# A minibinder against a Kocuria LppP/LprE family lipoprotein

A phenylalanine in a loop near the C-terminus stood out at this site, its ring surrounded by strands and acidic loops. The target was an LppP/LprE family lipoprotein from Kocuria, possibly a single domain of it, and the binder was an 86-residue miniprotein. All structures and changes in binding described here were predicted, not measured.

Target sequence: MNSKQIRSTAIATGAASLLFLGSGVAAQAAPACPGTDPTDPYEADQAAAAEKCDGLTGQEAFDKKADDLPDSDDGHYTWTADSGIADTEHYDPCDGLSAITVSYATDEGVPAGSPGYFIVMLFHDGEYLGTDTAEAYEWTPEIERVDDDTLSIEYPYGHRDDAVGFEGTTESTFTWDEASDSVEHSGEFPDTF

Starting binder: MSKEELIKELIKLTEESLPKAEGDEELKEILKSILEMIKKGEYKEVRKQVKKEENKAYVAKLNGNFWQSIGKLLKKMNKILIKLIK

A model of the two together, with the target as the first chain:
């Protein structure tokens, strides 16, 4: 369900519902109508921004490109819209270098804090560029949008058996170069599968 | 394919990669180091380095370019290394 459908539902009942829901529910302010999901705190802001530039929300951008994500060379995982979970916190529908972190959802489930399969989708001005790495990696990356042209991604390594965290991180920086109309990489990539 | 045949093919691919690294002295030195590690049987370390170089070559894809010929060779090397390590 896209953001236009959410707005149409809100228009049909929204004036009264919006006022009422402001008193009762912190997210969306309406019961689960088509296209409303109060569990994603970024969706409403992204939908509003996307309308200004005829762009896509983070979930829509993920859904559109999920089948383009790289599979593993040894064949033990495959990315699809149905198998991936998108974190759209650092996505911008319209402007600058932005990102969606994707984690693989397995049929068997993975306990919280366990290793998994992660990859980052990269966008510039809302257009999909590709992924941060050629293949997935084991631990959740940490992303910072340093500015509109610069993403920093930290990759944990050296997970400790006592669950006290990691020995350290490696860091990649992706920078948009206006002169060459391209993205540049500096720093270190993670170990990948 | 036998382990010996896989190693021979891995060496061949690494040697084919050297002339394609012309103009990039850092990559040339990395490929020479990879060749020495293959000869010592250090396949896990070879794969770790090959994957790093594969990711660097992948950046060209982010800019709308197809894989360069070096990237294709690195990916073939990784597939052989997966078999050697298993």

The binder's third helix lay across that phenylalanine, target Phe189, and the target stretch from Thr131 to Glu135. The following loop met the target's strands, and the fourth helix faced target Asp73 and Asp74. Each variant was built on and compared with the current lead, initially the starting binder.

## The third helix and the loop after it

Val59Pro, in the binder's loop, ranked far worse. Valine had rested against target His185, and with proline the binder could not be placed reliably. Proline restricts the backbone and removes its amide hydrogen, which this version of the loop may have accommodated poorly.

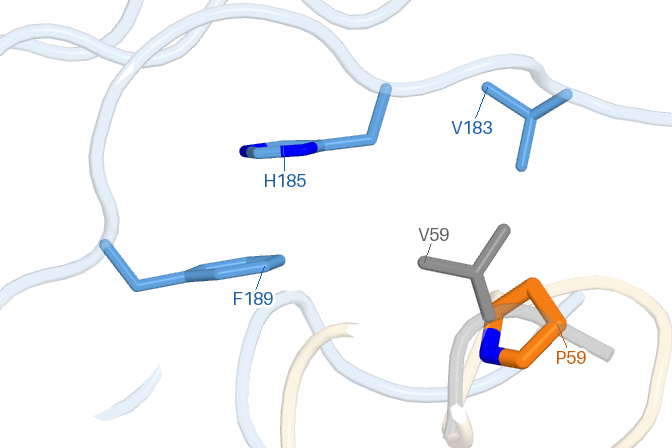
Val59Pro beside target Val183, His185 and Phe189, with the old side chain gray, the new one orange and target residues blue. Throughout, dashed lines are the polar contacts of just the one model drawn; a bond that most other predictions lack is treated as absent in the text.

With Lys51Arg, Val59Pro and Asn63Lys together, predicted affinity fell. Lys51, on the third helix, had formed a salt bridge with target Glu135 and hydrogen bonds to target Thr192 and the Phe193 backbone. The loop's Asn63 had bonded to the backbone of target Val183. No dependable pose emerged to show which change mattered.

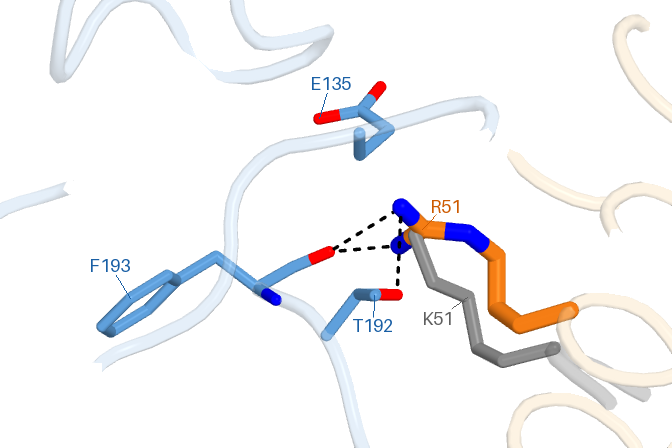
Lys51Arg with target Glu135, Thr192 and Phe193.

Glu54Gln on the third helix, combined with Leu62Asn and Gly64Asp in the loop, ranked far better and became the current lead. Glu54 had sat near target Asp73 and Glu135, so a neutral amide plausibly relieved repulsion. Yet none of the new residues made a lasting contact, and Leu62's packing against target Leu129, Gly130, Phe174 and Val183 was gone. Binder Val59 moved from target His185 to Phe189, while Asn63 switched its hydrogen bond to target Ser182. No single change could be credited.

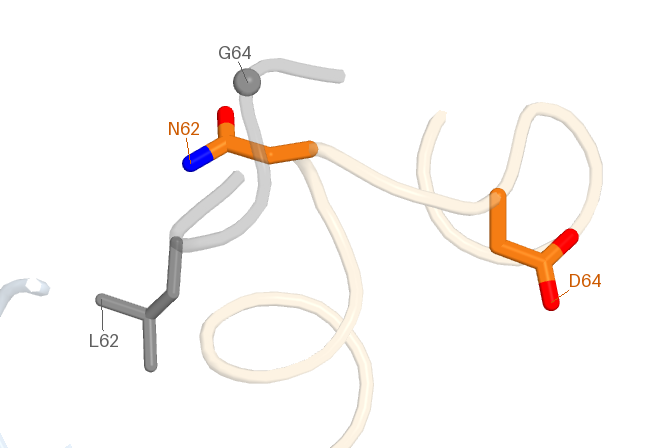
Leu62Asn and Gly64Asp, with the old binder laid onto the new pose and no target residue near enough to draw.

Lys51Arg alone sent predicted affinity sharply down. Arginine still touched target Phe193, but it bonded to the backbone of target Ala136 in place of lysine's links to Glu135 and the Phe193 backbone. Binder Asn63 and Asn78 also lost their hydrogen bonds to the target. The broad guanidinium apparently could not sit where lysine's compact tip had.

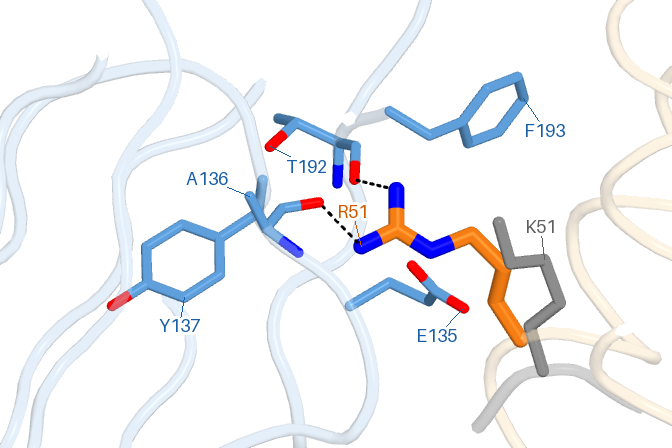
Lys51Arg among target Glu135, Ala136, Tyr137, Thr192 and Phe193.

## The two helices and the loop between them

A variant carrying Asn55Tyr on the third helix and Ile82His on the fourth ranked worse. Asn55 had bonded to the backbone of target Ala134; tyrosine reached the Thr131 backbone instead and added packing against target Ile6, Asp132 and Phe174. The binder shifted, and Lys51 lost its salt bridge. Whereas Ile82 had lain against target Asp73 and Asp74, histidine only grazed target Asp191 and Thr192.

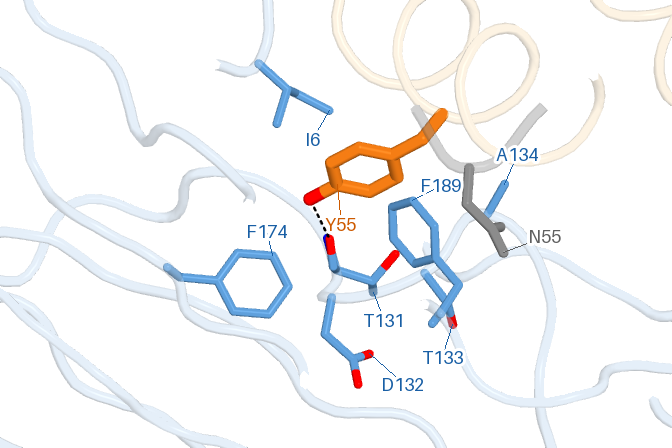
Asn55Tyr with target Ile6, Thr131 to Ala134, Phe174 and Phe189.

Gln49Phe, Asn78Asp and Ile82Val together were expected to hurt badly. Gln49, on the third helix, had no regular partner, but Asn78, on the fourth, had hydrogen-bonded to target Asp73. An aspartate there would set acid against acid, though the model gave no trustworthy complex in which to check this.

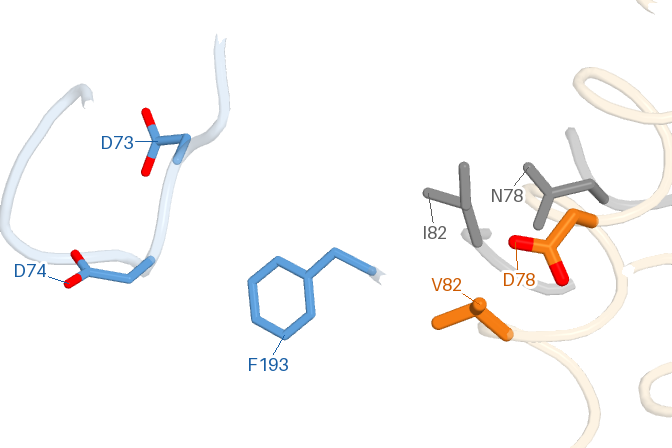
Ile82Val and Asn78Asp with target Asp73, Asp74 and Phe193.

Val59Pro, now tried on the lead with the altered loop, ranked far worse. Here valine had leaned on target Phe189, and the proline variant found no well-defined position. The changes at binder positions 54, 62 and 64 evidently had not made proline acceptable.

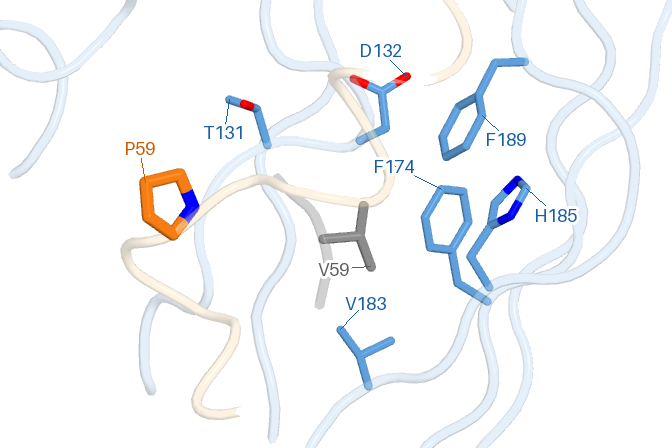
Val59Pro laid onto the earlier design's pose, near target residues including Phe174, Val183, His185 and Phe189.

Asn78Asp and Ile82Val, without the change at 49, lowered predicted affinity. Binder Asp78 faced the like charge of target Asp73 where a hydrogen bond had been, and the shorter valine reached only target Asp74. Either could have contributed. The milder loss suggested that Gln49Phe had carried a cost of its own, which the contacts did not explain.

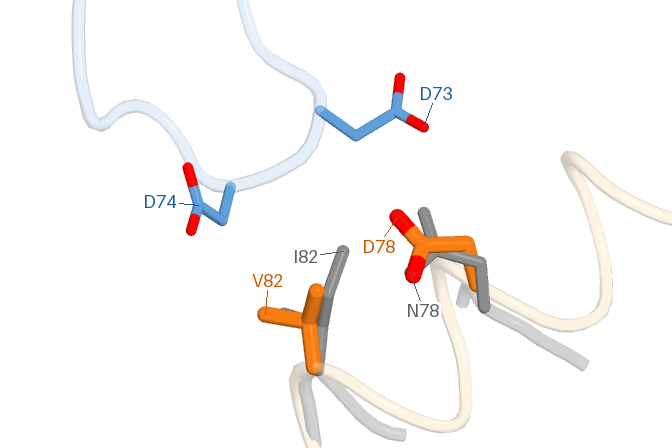
Ile82Val and Asn78Asp opposite target Asp73 and Asp74.

## The third helix and the target's C-terminal loop

Lys52Tyr left the ranking essentially unchanged and was not kept. Lysine's salt bridge with target Asp191 gave way to tyrosine packing against target Phe189 and bonding to its backbone. This looked like an even trade between a charge pair and an aromatic contact.

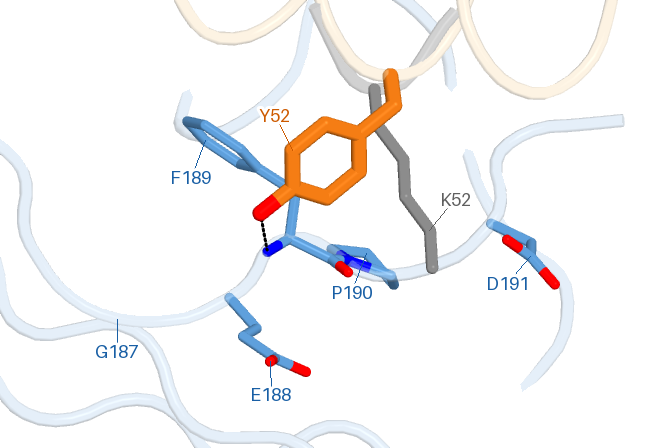
Lys52Tyr alongside target Gly187 to Asp191.

With Lys51Trp, predicted affinity fell steeply. Lysine had lain along target Thr192 and Phe193, bonding to the latter's backbone and pairing with target Glu135. A bulky, neutral indole probably could not reproduce that arrangement, and the binder's placement became uncertain.

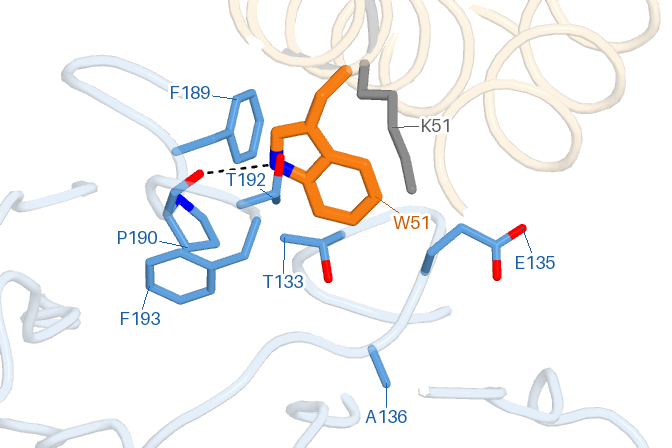
Lys51Trp amid target residues including Glu135, Phe189, Thr192 and Phe193.

Arg47Leu, Lys51Ala and Tyr58Leu, all on the third helix, ranked far worse. They removed the side chains behind Arg47's salt bridge to target Asp74, Lys51's polar contacts, and Tyr58's fit against target Thr131, Thr133 and Ala134. No convincing complex was predicted. Aliphatic groups seemed a poor match for this polar surface, but the individual costs could not be separated.

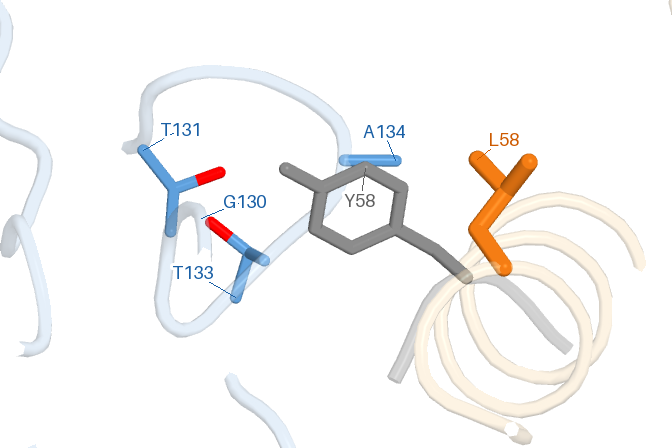
Tyr58Leu laid onto the earlier design's pose, with target Gly130, Thr131, Thr133 and Ala134.

## The loop against the target's strands

Asn63Lys raised predicted affinity, and this variant became the current lead. The loop exchanged a hydrogen bond with target Ser182 for a salt bridge with target Glu184. Lysine's reach and positive charge likely suited this acidic stretch. The same change had appeared earlier with Lys51Arg and Val59Pro, where any benefit was hidden.

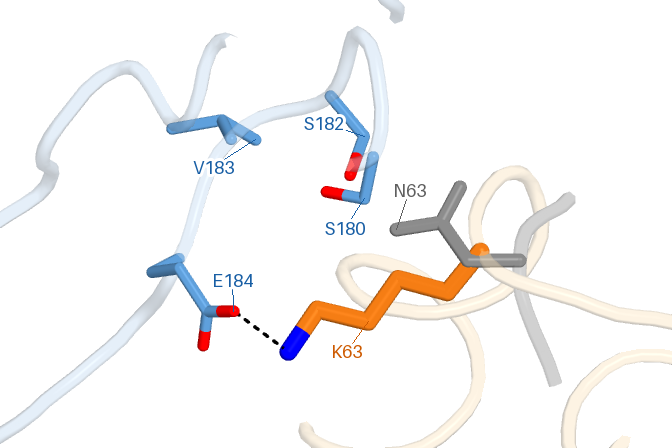
Asn63Lys with target Ser180, Ser182, Val183 and Glu184.

On this new lead, Val59Pro was expected to hurt greatly. Valine had nestled against target Phe174 and Phe189, whereas proline merely brushed target Leu129. The disruption spread along the binder: Lys56 left target Phe189, Tyr58 lost a hydrogen bond to target Thr131, and Lys63 lost its new salt bridge.

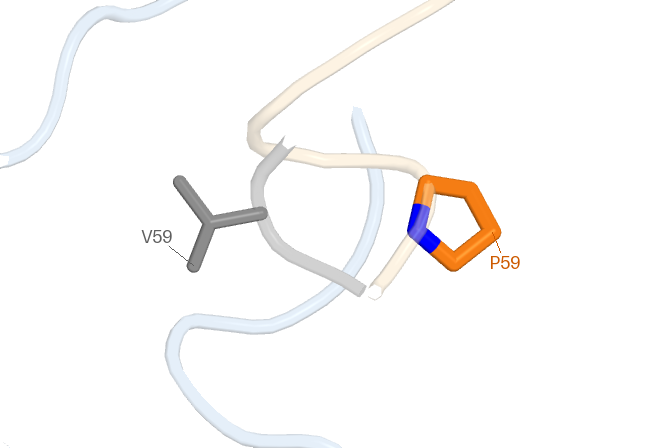
Val59Pro, with the old binder laid onto the new pose and no target residue close enough to show.

The combination of Lys51Arg, Val59Pro and Ala60Asn ranked far worse. In a shifted pose, proline met target Leu122, Phe174 and Val183. Asn60 touched target Ser182 and bonded to the Val183 backbone, where alanine had made no stable contact. However, Arg51 turned to target Asp191 and the Thr192 backbone, Tyr58 loosened from target Thr131, and Lys63 parted from target Glu184. The loop's new contacts apparently did not offset these rearrangements.

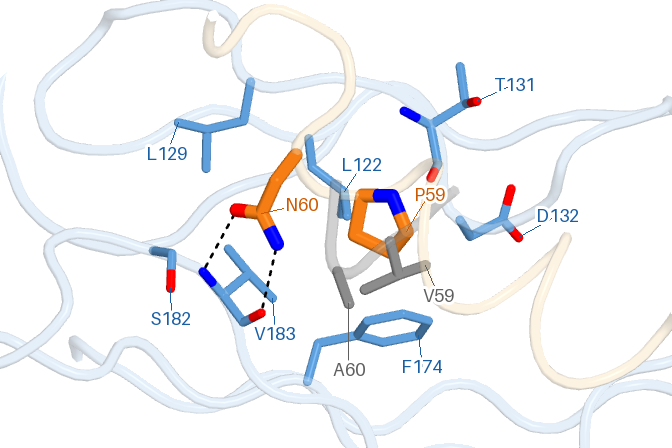
Val59Pro and Ala60Asn with target residues including Leu122, Phe174, Ser182 and Val183.

## Where the third helix meets the loop

Asn55Leu caused a large fall in predicted affinity. Asparagine had fitted against target Thr133 and Phe189 while bonding to the Ala134 backbone. Leucine is similar in size, but its side chain cannot hydrogen-bond, and it gave no reliable pose. Together with the earlier tyrosine, this suggested that the position called for a small polar group.

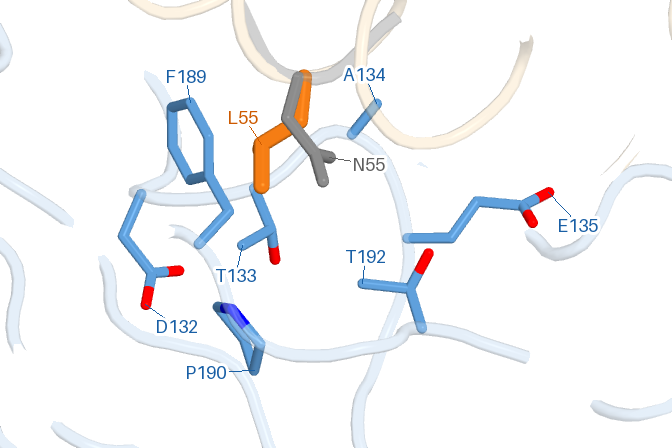
Asn55Leu laid onto the earlier design's pose, near target residues including Thr133, Ala134 and Phe189.

Pairing Lys51Arg with Lys56Leu gave a variant that ranked far worse. Binder Lys56 had lain against target Phe189, but the complex was too uncertain to show whether leucine could do likewise. Arginine at 51 had already been costly alone, so this said little about position 56.

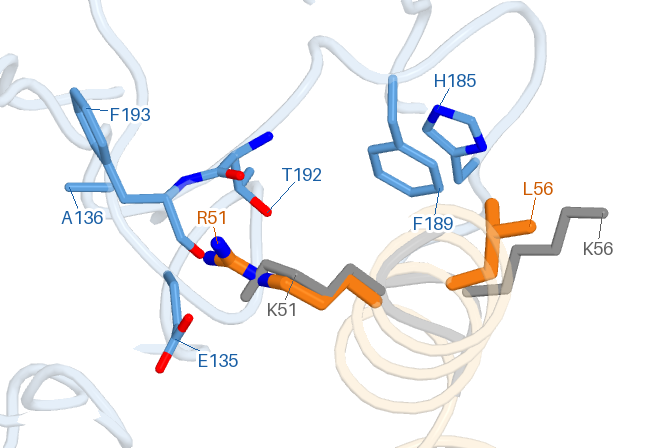
Lys51Arg and Lys56Leu laid onto the earlier design's pose, with target residues including Glu135, Phe189 and Phe193.

Val59Pro with Ala60Asn ranked better and became the current lead. Proline sat against target Phe174, and its backbone bonded to that of target Gly130. Asn60 touched target Ser182 and bonded to the Val183 backbone. Binder Gln54 and Tyr58 gained packing against target Ala134 and Pro70 respectively, while Lys56 left target Phe189. Lys51 gave up its salt bridge and its packing against target Thr192, but gained a bond to that residue's backbone.

Two earlier variants on the same lead helped explain this. Proline alone had ranked far worse, so Asn60 made the difference, perhaps by fastening the stiffened loop to the target's strand. The same pair with Lys51Arg had also ranked far worse, so the gain depended on keeping lysine. Ala60Asn was never tried without proline.

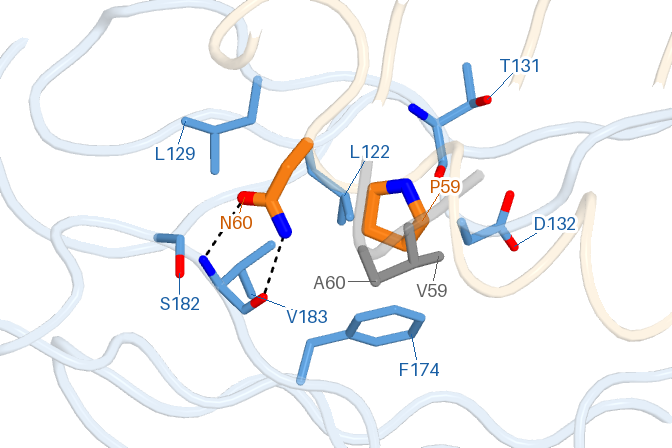
Val59Pro and Ala60Asn among target Leu122, Leu129, Thr131, Asp132, Phe174, Ser182 and Val183.

## The interface as a whole

That variant was the best overall and ranked far better than the start, with a confidently predicted interface. It carried Glu54Gln, Val59Pro, Ala60Asn, Leu62Asn, Asn63Lys and Gly64Asp.

Final binder: MSKEELIKELIKLTEESLPKAEGDEELKEILKSILEMIKKGEYKEVRKQVKKEQNKAYPNKNKDNFWQSIGKLLKKMNKILIKLIK

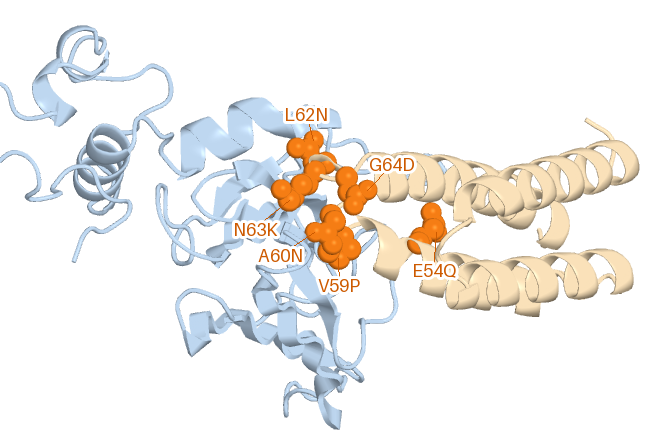
The whole final complex, with the target pale blue, the binder pale orange and side chains that differ from the start as orange spheres.

On the binder's third helix, the predictions favored polar side chains that could reach the target's backbone. Position 51 preferred lysine, bonded to target Thr192 and Phe193, although its salt bridge was dispensable. Position 55 preferred asparagine, bonded to target Ala134. Tyr58 supplied a ring against target Pro70, Thr133 and Ala134, and a neutral residue at 54 seemed preferable to an acid, though neither position was changed alone.

In the loop, the predictions favored proline at 59 only when asparagine accompanied it at 60, and otherwise valine. In the final model, the backbones of binder Lys61 and Asn62 bonded to that of target Leu129. Position 63 suited a long, positive side chain, with lysine finally pairing with target Asp181 and lying against Leu129 and Trp176. On the fourth helix, Lys75, Asn78, Lys79 and Ile82 surrounded target Asp73 with positive charge, hydrogen bonds and packing.

The predictions argued against arginine or tryptophan at binder position 51, leucine at 55, and an unaccompanied proline at 59. Less certainly, because those changes came in groups, they also disfavored tyrosine at 55, replacing Ile82, and placing an acid beside target Asp73.